Q: What surface of the target does the binder cover?

A: The target is a transaldolase from Thermotogales. The binder's second and third helices lie across a mostly helical patch, where hydrophobic side chains sit among charged ones, many of them acidic. The structures and outcomes here are all a model's predictions, not laboratory measurements.

Q: The target sequence is: MILIDSLRVEAVELLKKNPFIDGLTTNPTIIKRDRPGWRFGDVVDFLKELRGRHFVQISLKRYDWVEKLEELGDDRYNREKFVIKIPWDTLRVGEIVKILKELGFRTCATAVYTISQYMGAVGYKIDYTAVYFDRMRRSGMDALSFIHDILKLQNIHDGPKILVASLKRYEDVDSVLKAGVDSITLPLDLFSKYFEVHFPMNDLERFEEDYG

The starting 65-residue minibinder is: SLEEYKEELEKIDIDKKSERRKFFKVLAKIAKAINKAIDEGEDEEKIKELKEFLEEQLRKLAEAD

This is the structural model for those sequences.
Amino acid sequence: MILIDSLRVEAVELLKKNPFIDGLTTNPTIIKRDRPGWRFGDVVDFLKELRGRHFVQISLKRYDWVEKLEELGDDRYNREKFVIKIPWDTLRVGEIVKILKELGFRTCATAVYTISQYMGAVGYKIDYTAVYFDRMRRSGMDALSFIHDILKLQNIHDGPKILVASLKRYEDVDSVLKAGVDSITLPLDLFSKYFEVHFPMNDLERFEEDYG
Amino acid sequence: SLEEYKEELEKIDIDKKSERRKFFKVLAKIAKAINKAIDEGEDEEKIKELKEFLEEQLRKLAEAD
């Protein structure tokens, strides 16, 4: 999948106009930045009206997601639009994972930095893991090497699909895609720059000129 | 109330998969009451009691097989 890591109006318009964009990803930081004052329920109600598959994060300390996800769980179409991101602490999330699966939601282990977290997600049969590429690198880790390691574990165990977030540079987007990850999510500014066609020779313009 | 929630939950056989959705619907009512109590600035001890009860019921649902 190709997703946008934003709730801004521009990201919504890109999603509406461009069928190759699979959906939006969110977290509490994105909500605070792009839709200040919105709560979990407001985000779900908004994204429910959009096409695509959207990633939304629950709180482990607030239960506002319980009511909202119960409302969605009655409708397979709305339920299938959402992947539920869980702040991943392998030894503490088991109850939440069982409940989300009983409700029929797809799951994502978010903020995965370690092999042990990935293997916990394998054990729980989680659908996706979210890796924060630039955050991992800024912590002194080799993010691309980690992605190669968990891709190998994914193949061995039929494990969670890999979603890469926290991408800041063109080269990193290409590197991650070449590694064979299932999904990327891009910040809005990088998304536009990455997909914008730049031809110094203007071949597309020449083709249109040749048509007359 | 907490007593009403207990009564509703007692009528549900959590070991039957077909009834676990009914169980979760009661938990959603409790979650709604907790969120309303927080928004209205109700007593912290009452909110804590409701949260602890909800967490206990979530464990029961998660352990059911």
């Amino acid at each position: 999948m190709i997703l946008i890591d934003s709730l801004r109006v521009e990201a919504v318009e890109l999603l509406k106009k461009n069928p190759f964009i699979d959906g939006l990803t969110t977290n509490p930081t994105i909500i605070k930045r792009d839709r200040p004052g919105w709560r979990f329920g407001d985000v779900v109600d908004f994204l429910k009206e959009l096409r695509g598959r959207h990633f939304v994060q629950i709180s482990l300390k607030r239960y506002d997601w319980v009511e909202k996800l119960e409302e969605l769980g009655d409708d397979r179409y709305n339920r299938e639009k959402f992947v539920i991101k869980i702040p991943w602490d392998t030894l503490r999330v088991g109850e939440i994972v069982k409940i989300l699966k009983e409700l029929g939601f797809r799951t994502c282990a978010t903020a995965v930095y370690t092999i042990s977290q990935y293997m916990g997600a394998v054990g729980y049969k989680i659908d996706y893991t979210a890796v924060y590429f630039d955050r991992m690198r800024r912590s002194g880790m080799d993010a691309l090497s980690f992605i190669h390691d968990i891709l190998k574990l994914q193949n061995i165990h039929d494990g969670p699909k890999i979603l890469v977030a926290s991408l800041k540079r063109y080269e990193d987007v290409d590197s991650v895609l070449k590694a064979g990850v299932d999904s990327i999510t891009l910040p809005l500014d990088l998304f536009s720059k990455y997909f914008e066609v730049h031809f110094p020779m203007n071949d597309l313009e020449r083709f249109e000129e040749d048509y007359g | 109330s907490l007593e009403e929630y207990k009564e509703e939950l007692e009528k549900i056989d959590i070991d039957k998969k077909s009834e676990r959705r009914k169980f979760f619907k009661v938990l959603a009512k409790i979650a709604k009451a907790i969120n309303k109590a927080i928004d209205e600035g109700e007593d912290e001890e009452k909110i804590k009691e409701l949260k602890e009860f909800l967490e206990e019921q979530l464990r029961k649902l998660a352990e059911a097989d």

How do they meet?

A: The binder's Phe24 and Leu58 rest on a patch formed by the target's Val66, Ile99 and Leu103, with Glu70 and Tyr63 alongside. This design is the first reference, the best so far, on which each mutation is made and judged.

Q: What does R21A do in the binder's second helix?

A: Predicted affinity is about the same, so the reference stays. Arg21 forms a salt bridge with the target's Asp74 and a hydrogen bond to the Gly73 backbone, while alanine makes no steady contact. The binder's Ala62 also loses its backbone hydrogen bond to the target's Lys98. These polar links appear dispensable here.

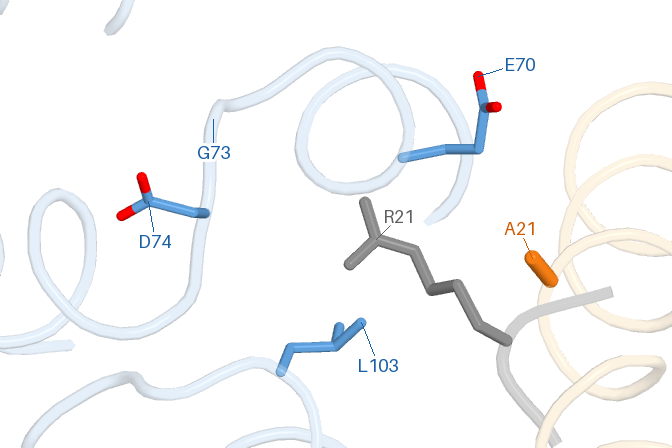
R21A beside the target's Glu70, Gly73, Asp74 and Leu103, with the old side chain gray, the new one orange and target residues blue. Only one of the repeated predictions is pictured each time, with dashes for its possible hydrogen bonds; the text counts only contacts that most of the models share.

Q: And K32R, further along that helix?

A: It leaves predicted affinity essentially level and is not kept. Lys32 lies against the target's Glu67. Arginine preserves the positive charge, but the model cannot place this design reliably, so its contacts are unknown.

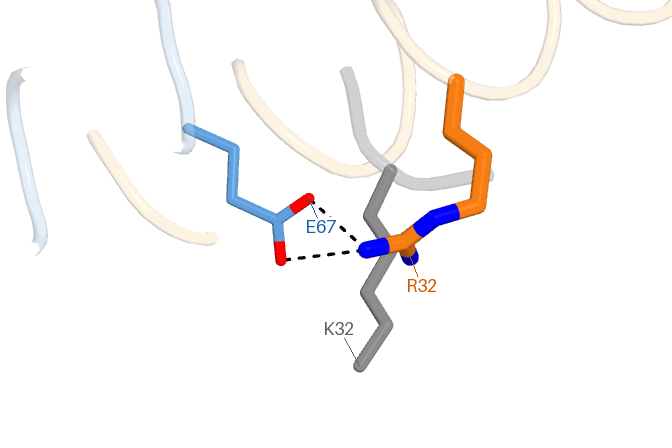
K32R with the target's Glu67.

Q: How does K17E fare, early in the second helix?

A: Predicted affinity is lower. Lys17 only grazes the target's Glu102, and the mutant has no dependable pose. A negative charge near that acidic residue may be unfavorable.

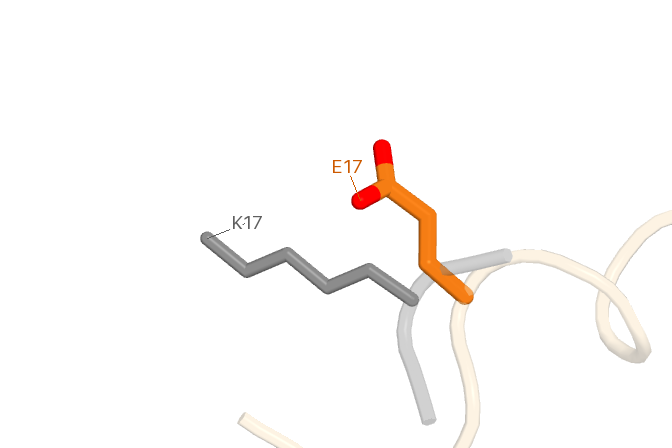
K17E, with no target residue close enough to draw.

Q: What about R20I, a turn further on?

A: This design also has lower predicted affinity. Arg20 just brushes the target's Glu102, and the mutant's placement is uncertain. Isoleucine removes a long, positive side chain, which plausibly suits an acidic neighbor even without close contact.

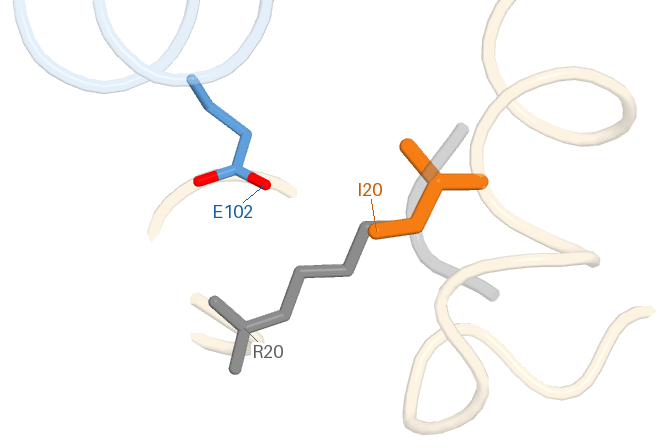
R20I with the target's Glu102.

Q: What happens with K17R?

A: Predicted affinity hardly moves, and the reference stands. No reliable pose shows whether arginine keeps lysine's faint contact with the target's Glu102. Since arginine is tolerated and glutamate is not, charge seems to matter more than shape here.

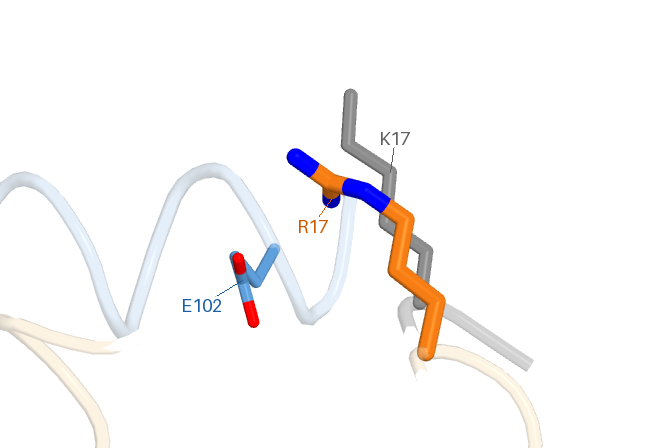
K17R with the target's Glu102.

Q: What does L61F do in the third helix?

A: Predicted affinity is much higher, and this becomes the reference. Leu61 scarcely reaches the target's Ile99, whereas phenylalanine packs against both Ile99 and Glu102. The larger ring probably fills space that leucine leaves open.

Elsewhere, the binder's Leu58 gains contact with the target's Val66, and its Lys25 forms a salt bridge with Glu70. The binder's Ala62 settles against Ile99 while losing its backbone hydrogen bond to Lys98.

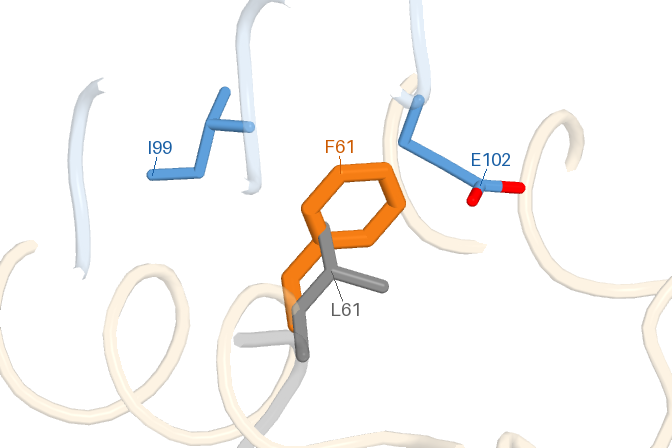
L61F with the target's Ile99 and Glu102.

Q: And A28M, in the middle of the second helix?

A: Predicted affinity is far lower. Ala28 sits against the target's Glu70, and with methionine the model finds no convincing pose. The likely reason is too little room for a longer side chain.

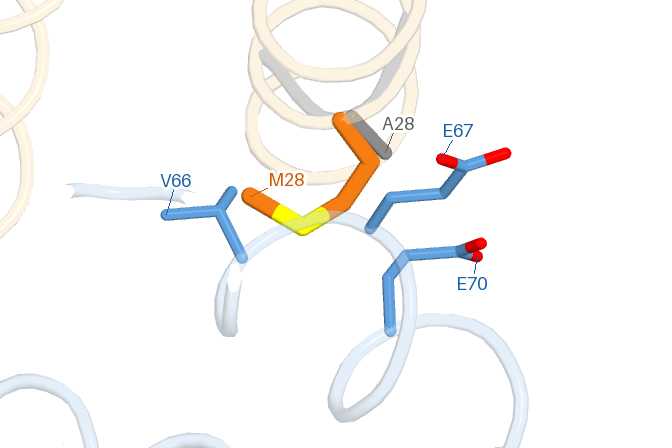
A28M laid onto the earlier design's pose, with the target's Val66, Glu67 and Glu70.

Q: How does N35Q turn out, later in that helix?

A: It gives higher predicted affinity and joins Phe61 in the reference. Asn35 lightly touches the target's Asp64 and Glu67, while the longer glutamine skims the target's Arg39, Arg62 and Asp64. Such faint contacts explain little, though a new salt bridge between the binder's Lys32 and the target's Glu67 may contribute.

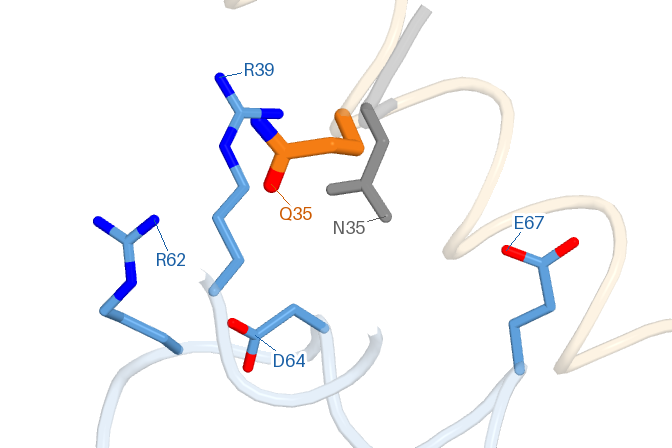
N35Q with the target's Arg39, Arg62, Asp64 and Glu67.

Q: What comes of R59A in the third helix?

A: The design has much lower predicted affinity. In the reference, Arg59 lies along the target's Glu95 and forms a salt bridge with it. Alanine hardly reaches that residue, so the loss of packing, charge or both probably accounts for the drop.

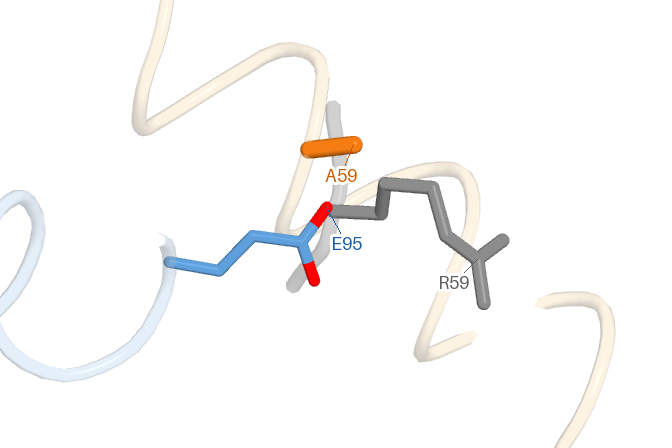
R59A with the target's Glu95.

Q: And E63N, near the binder's C-terminus?

A: Predicted affinity is higher, so the mutation is carried forward. The binder's Glu63 has no stable contact, but asparagine hydrogen-bonds to the target's Glu95 and Lys98. A neutral amide can both donate and accept hydrogen bonds, which likely suits these oppositely charged partners. The binder's Arg59 loses its salt bridge to Glu95 yet still packs there, suggesting that the bridge itself is not essential.

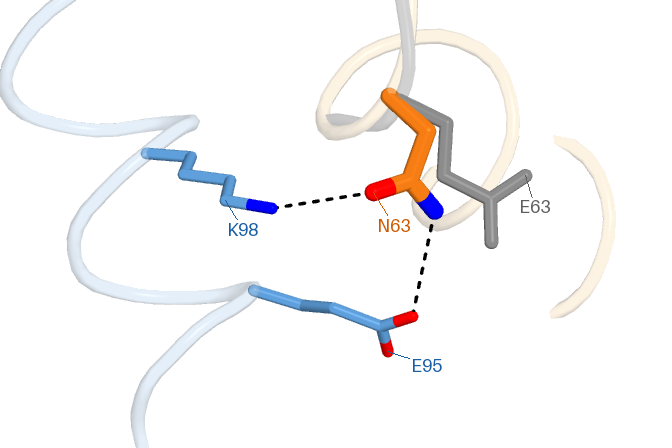
E63N with the target's Glu95 and Lys98.

Q: What does S1M do at the N-terminus?

A: Predicted affinity is about unchanged, and the mutation is left behind. Neither serine nor methionine makes lasting contact with the target.

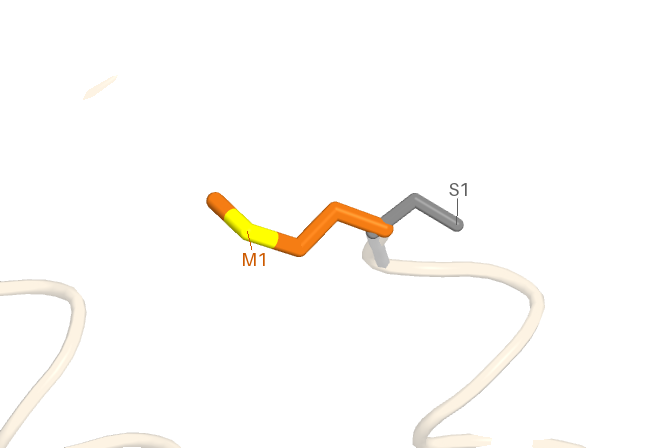
S1M, with no target residue near enough to show.

Q: What about E42A, in a loop of the binder?

A: There is no real change in predicted affinity, so the reference holds. Neither side chain steadily engages the target, and this charge seems to matter little.

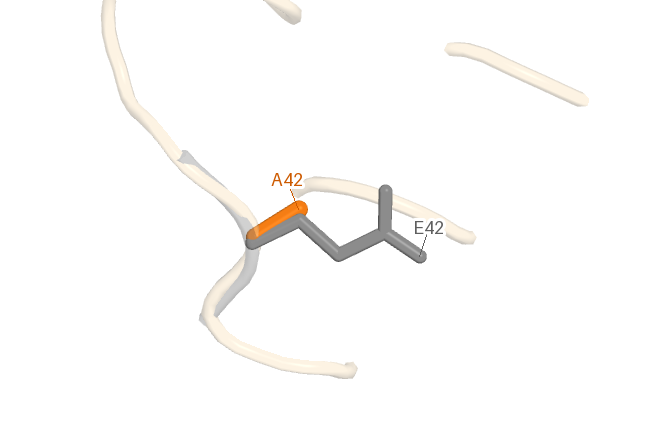
E42A, with no target residue within drawing range.

Q: How does A28I fare?

A: Predicted affinity ends up far lower. Ala28 now rests on the target's Glu67 and Glu70, whereas isoleucine meets Val66 and Glu70, and the pose shifts. The binder's Ile34 and Gln35 gain contacts around the target's Tyr63 and Asp64. However, the binder's Phe24 leaves Val66, and its Arg20 and Arg21 lose the reference's salt bridges to Glu102 and Asp74. As with methionine, the extra bulk seems to keep the helix from seating.

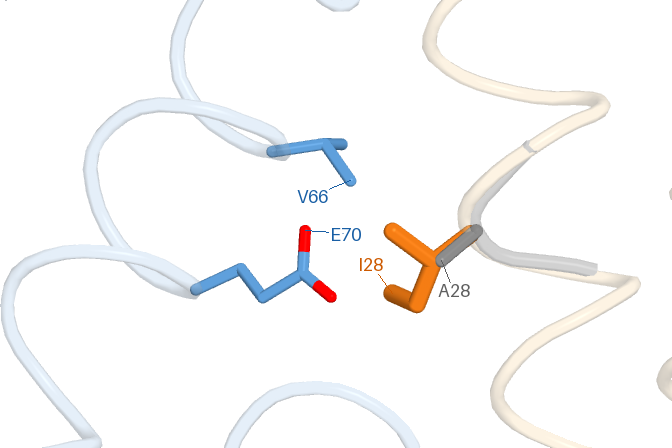
A28I with the target's Val66 and Glu70, the old binder laid onto the new pose.

Q: What is the effect of F24Y, a turn earlier?

A: It brings much lower predicted affinity. Phe24 nestles among the target's Val66, Glu70, Ile99 and Leu103, while tyrosine packs only against Glu102 and Leu103. The binder's Arg21 gains a salt bridge to Glu70, and its Lys25 loses one to Asp74. The added hydroxyl probably fits poorly in this largely hydrophobic site and displaces the ring.

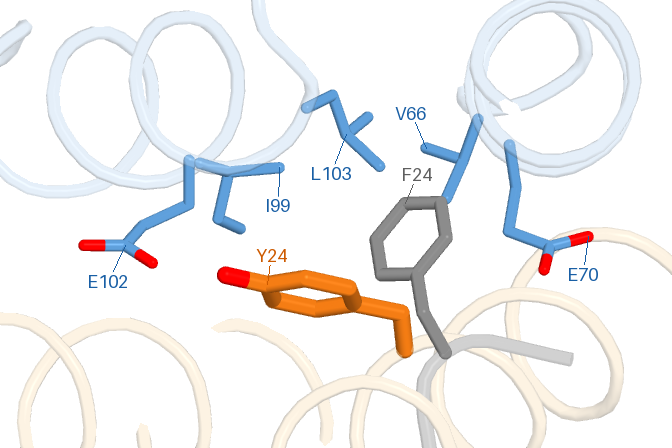
F24Y with the target's Val66, Glu70, Ile99, Glu102 and Leu103.

Q: And A31Q, on the same helix?

A: Far lower affinity is predicted. Ala31 lies against the target's Val66, and the glutamine design has no trustworthy pose. A longer, polar side chain presumably suits this close hydrophobic contact badly.

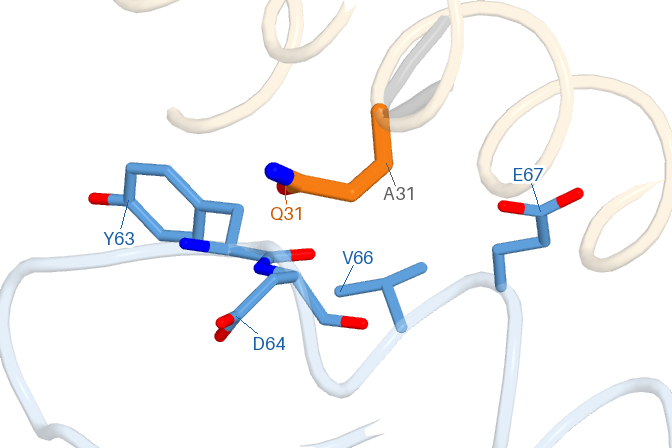
A31Q laid onto the earlier design's pose, with the target's Tyr63, Asp64, Val66 and Glu67.

Q: What does A62L do in the third helix?

A: Predicted affinity is much lower. Ala62 fits against the target's Glu95 and Ile99, while leucine meets Glu95 and Lys98. The binder's Ala31 and Ile34 gain contact with the target's Tyr63, and its Gln35 with Arg62. But the binder's Glu55 loses its hydrogen bond and packing with Tyr63, and its Asp39 loses a salt bridge to the target's Arg39. Leucine may act as a wedge, disturbing distant contacts.

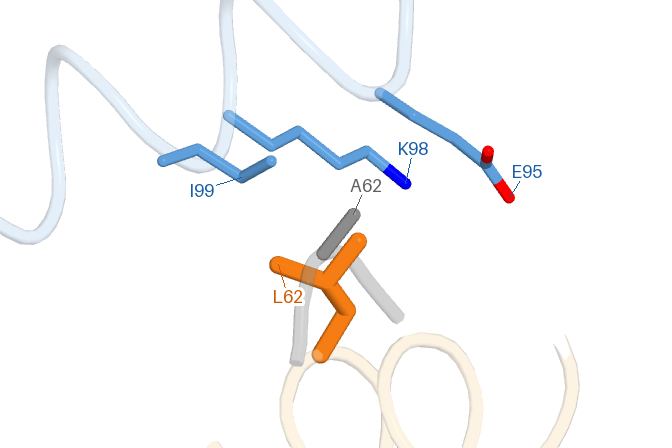
A62L with the target's Glu95, Lys98 and Ile99.

Q: How does R20L turn out?

A: Its predicted affinity falls far below the reference's. Arg20 by now forms a salt bridge with the target's Glu102, which leucine cannot make, and the mutant's pose is uncertain. Together with isoleucine, this suggests that a hydrophobic side chain is a poor substitute for the charge.

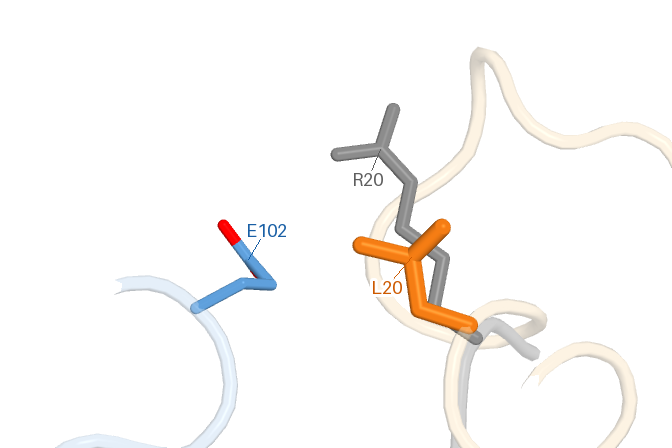
R20L with the target's Glu102.

Q: Which design is best overall?

A: The one combining L61F, N35Q and E63N has much higher predicted affinity than the start, and a confidently modelled interface. Its sequence is: SLEEYKEELEKIDIDKKSERRKFFKVLAKIAKAIQKAIDEGEDEEKIKELKEFLEEQLRKFANAD

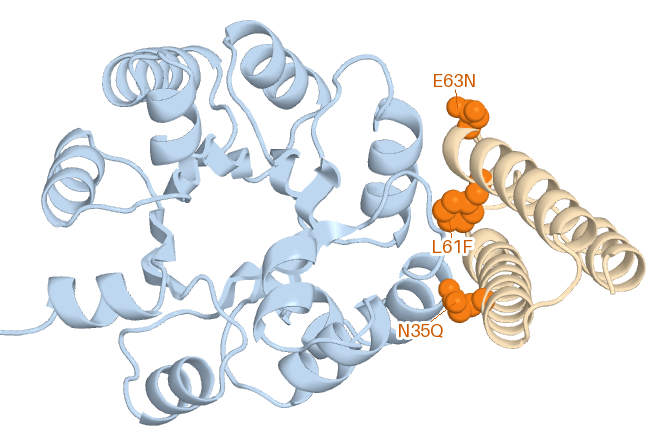
The whole final complex, with the target pale blue, the binder pale orange and the side chains that differ from the start as orange spheres.

Q: What does this target want from a binder?

A: The predictions favor phenylalanine at binder positions 24 and 61, covering the target's hydrophobic patch around Ile99, with Leu58 packing alongside. They favor alanine at 28, 31 and 62, where the helices seem to need a close approach.

Around this core, they favor the binder's Arg20 facing the target's Glu102, Arg59 along Glu95, Asn63 linking Glu95 and Lys98, and glutamine over asparagine at 35. The binder's Leu54 and Glu55 hold the target's Tyr63, and its Lys25 and Lys32 pair with nearby acidic residues, though these contributions are not isolated.

They disfavor bulk at the alanine sites, a hydroxyl on Phe24, a negative charge at 17, hydrophobic replacements at 20 and shortening Arg59.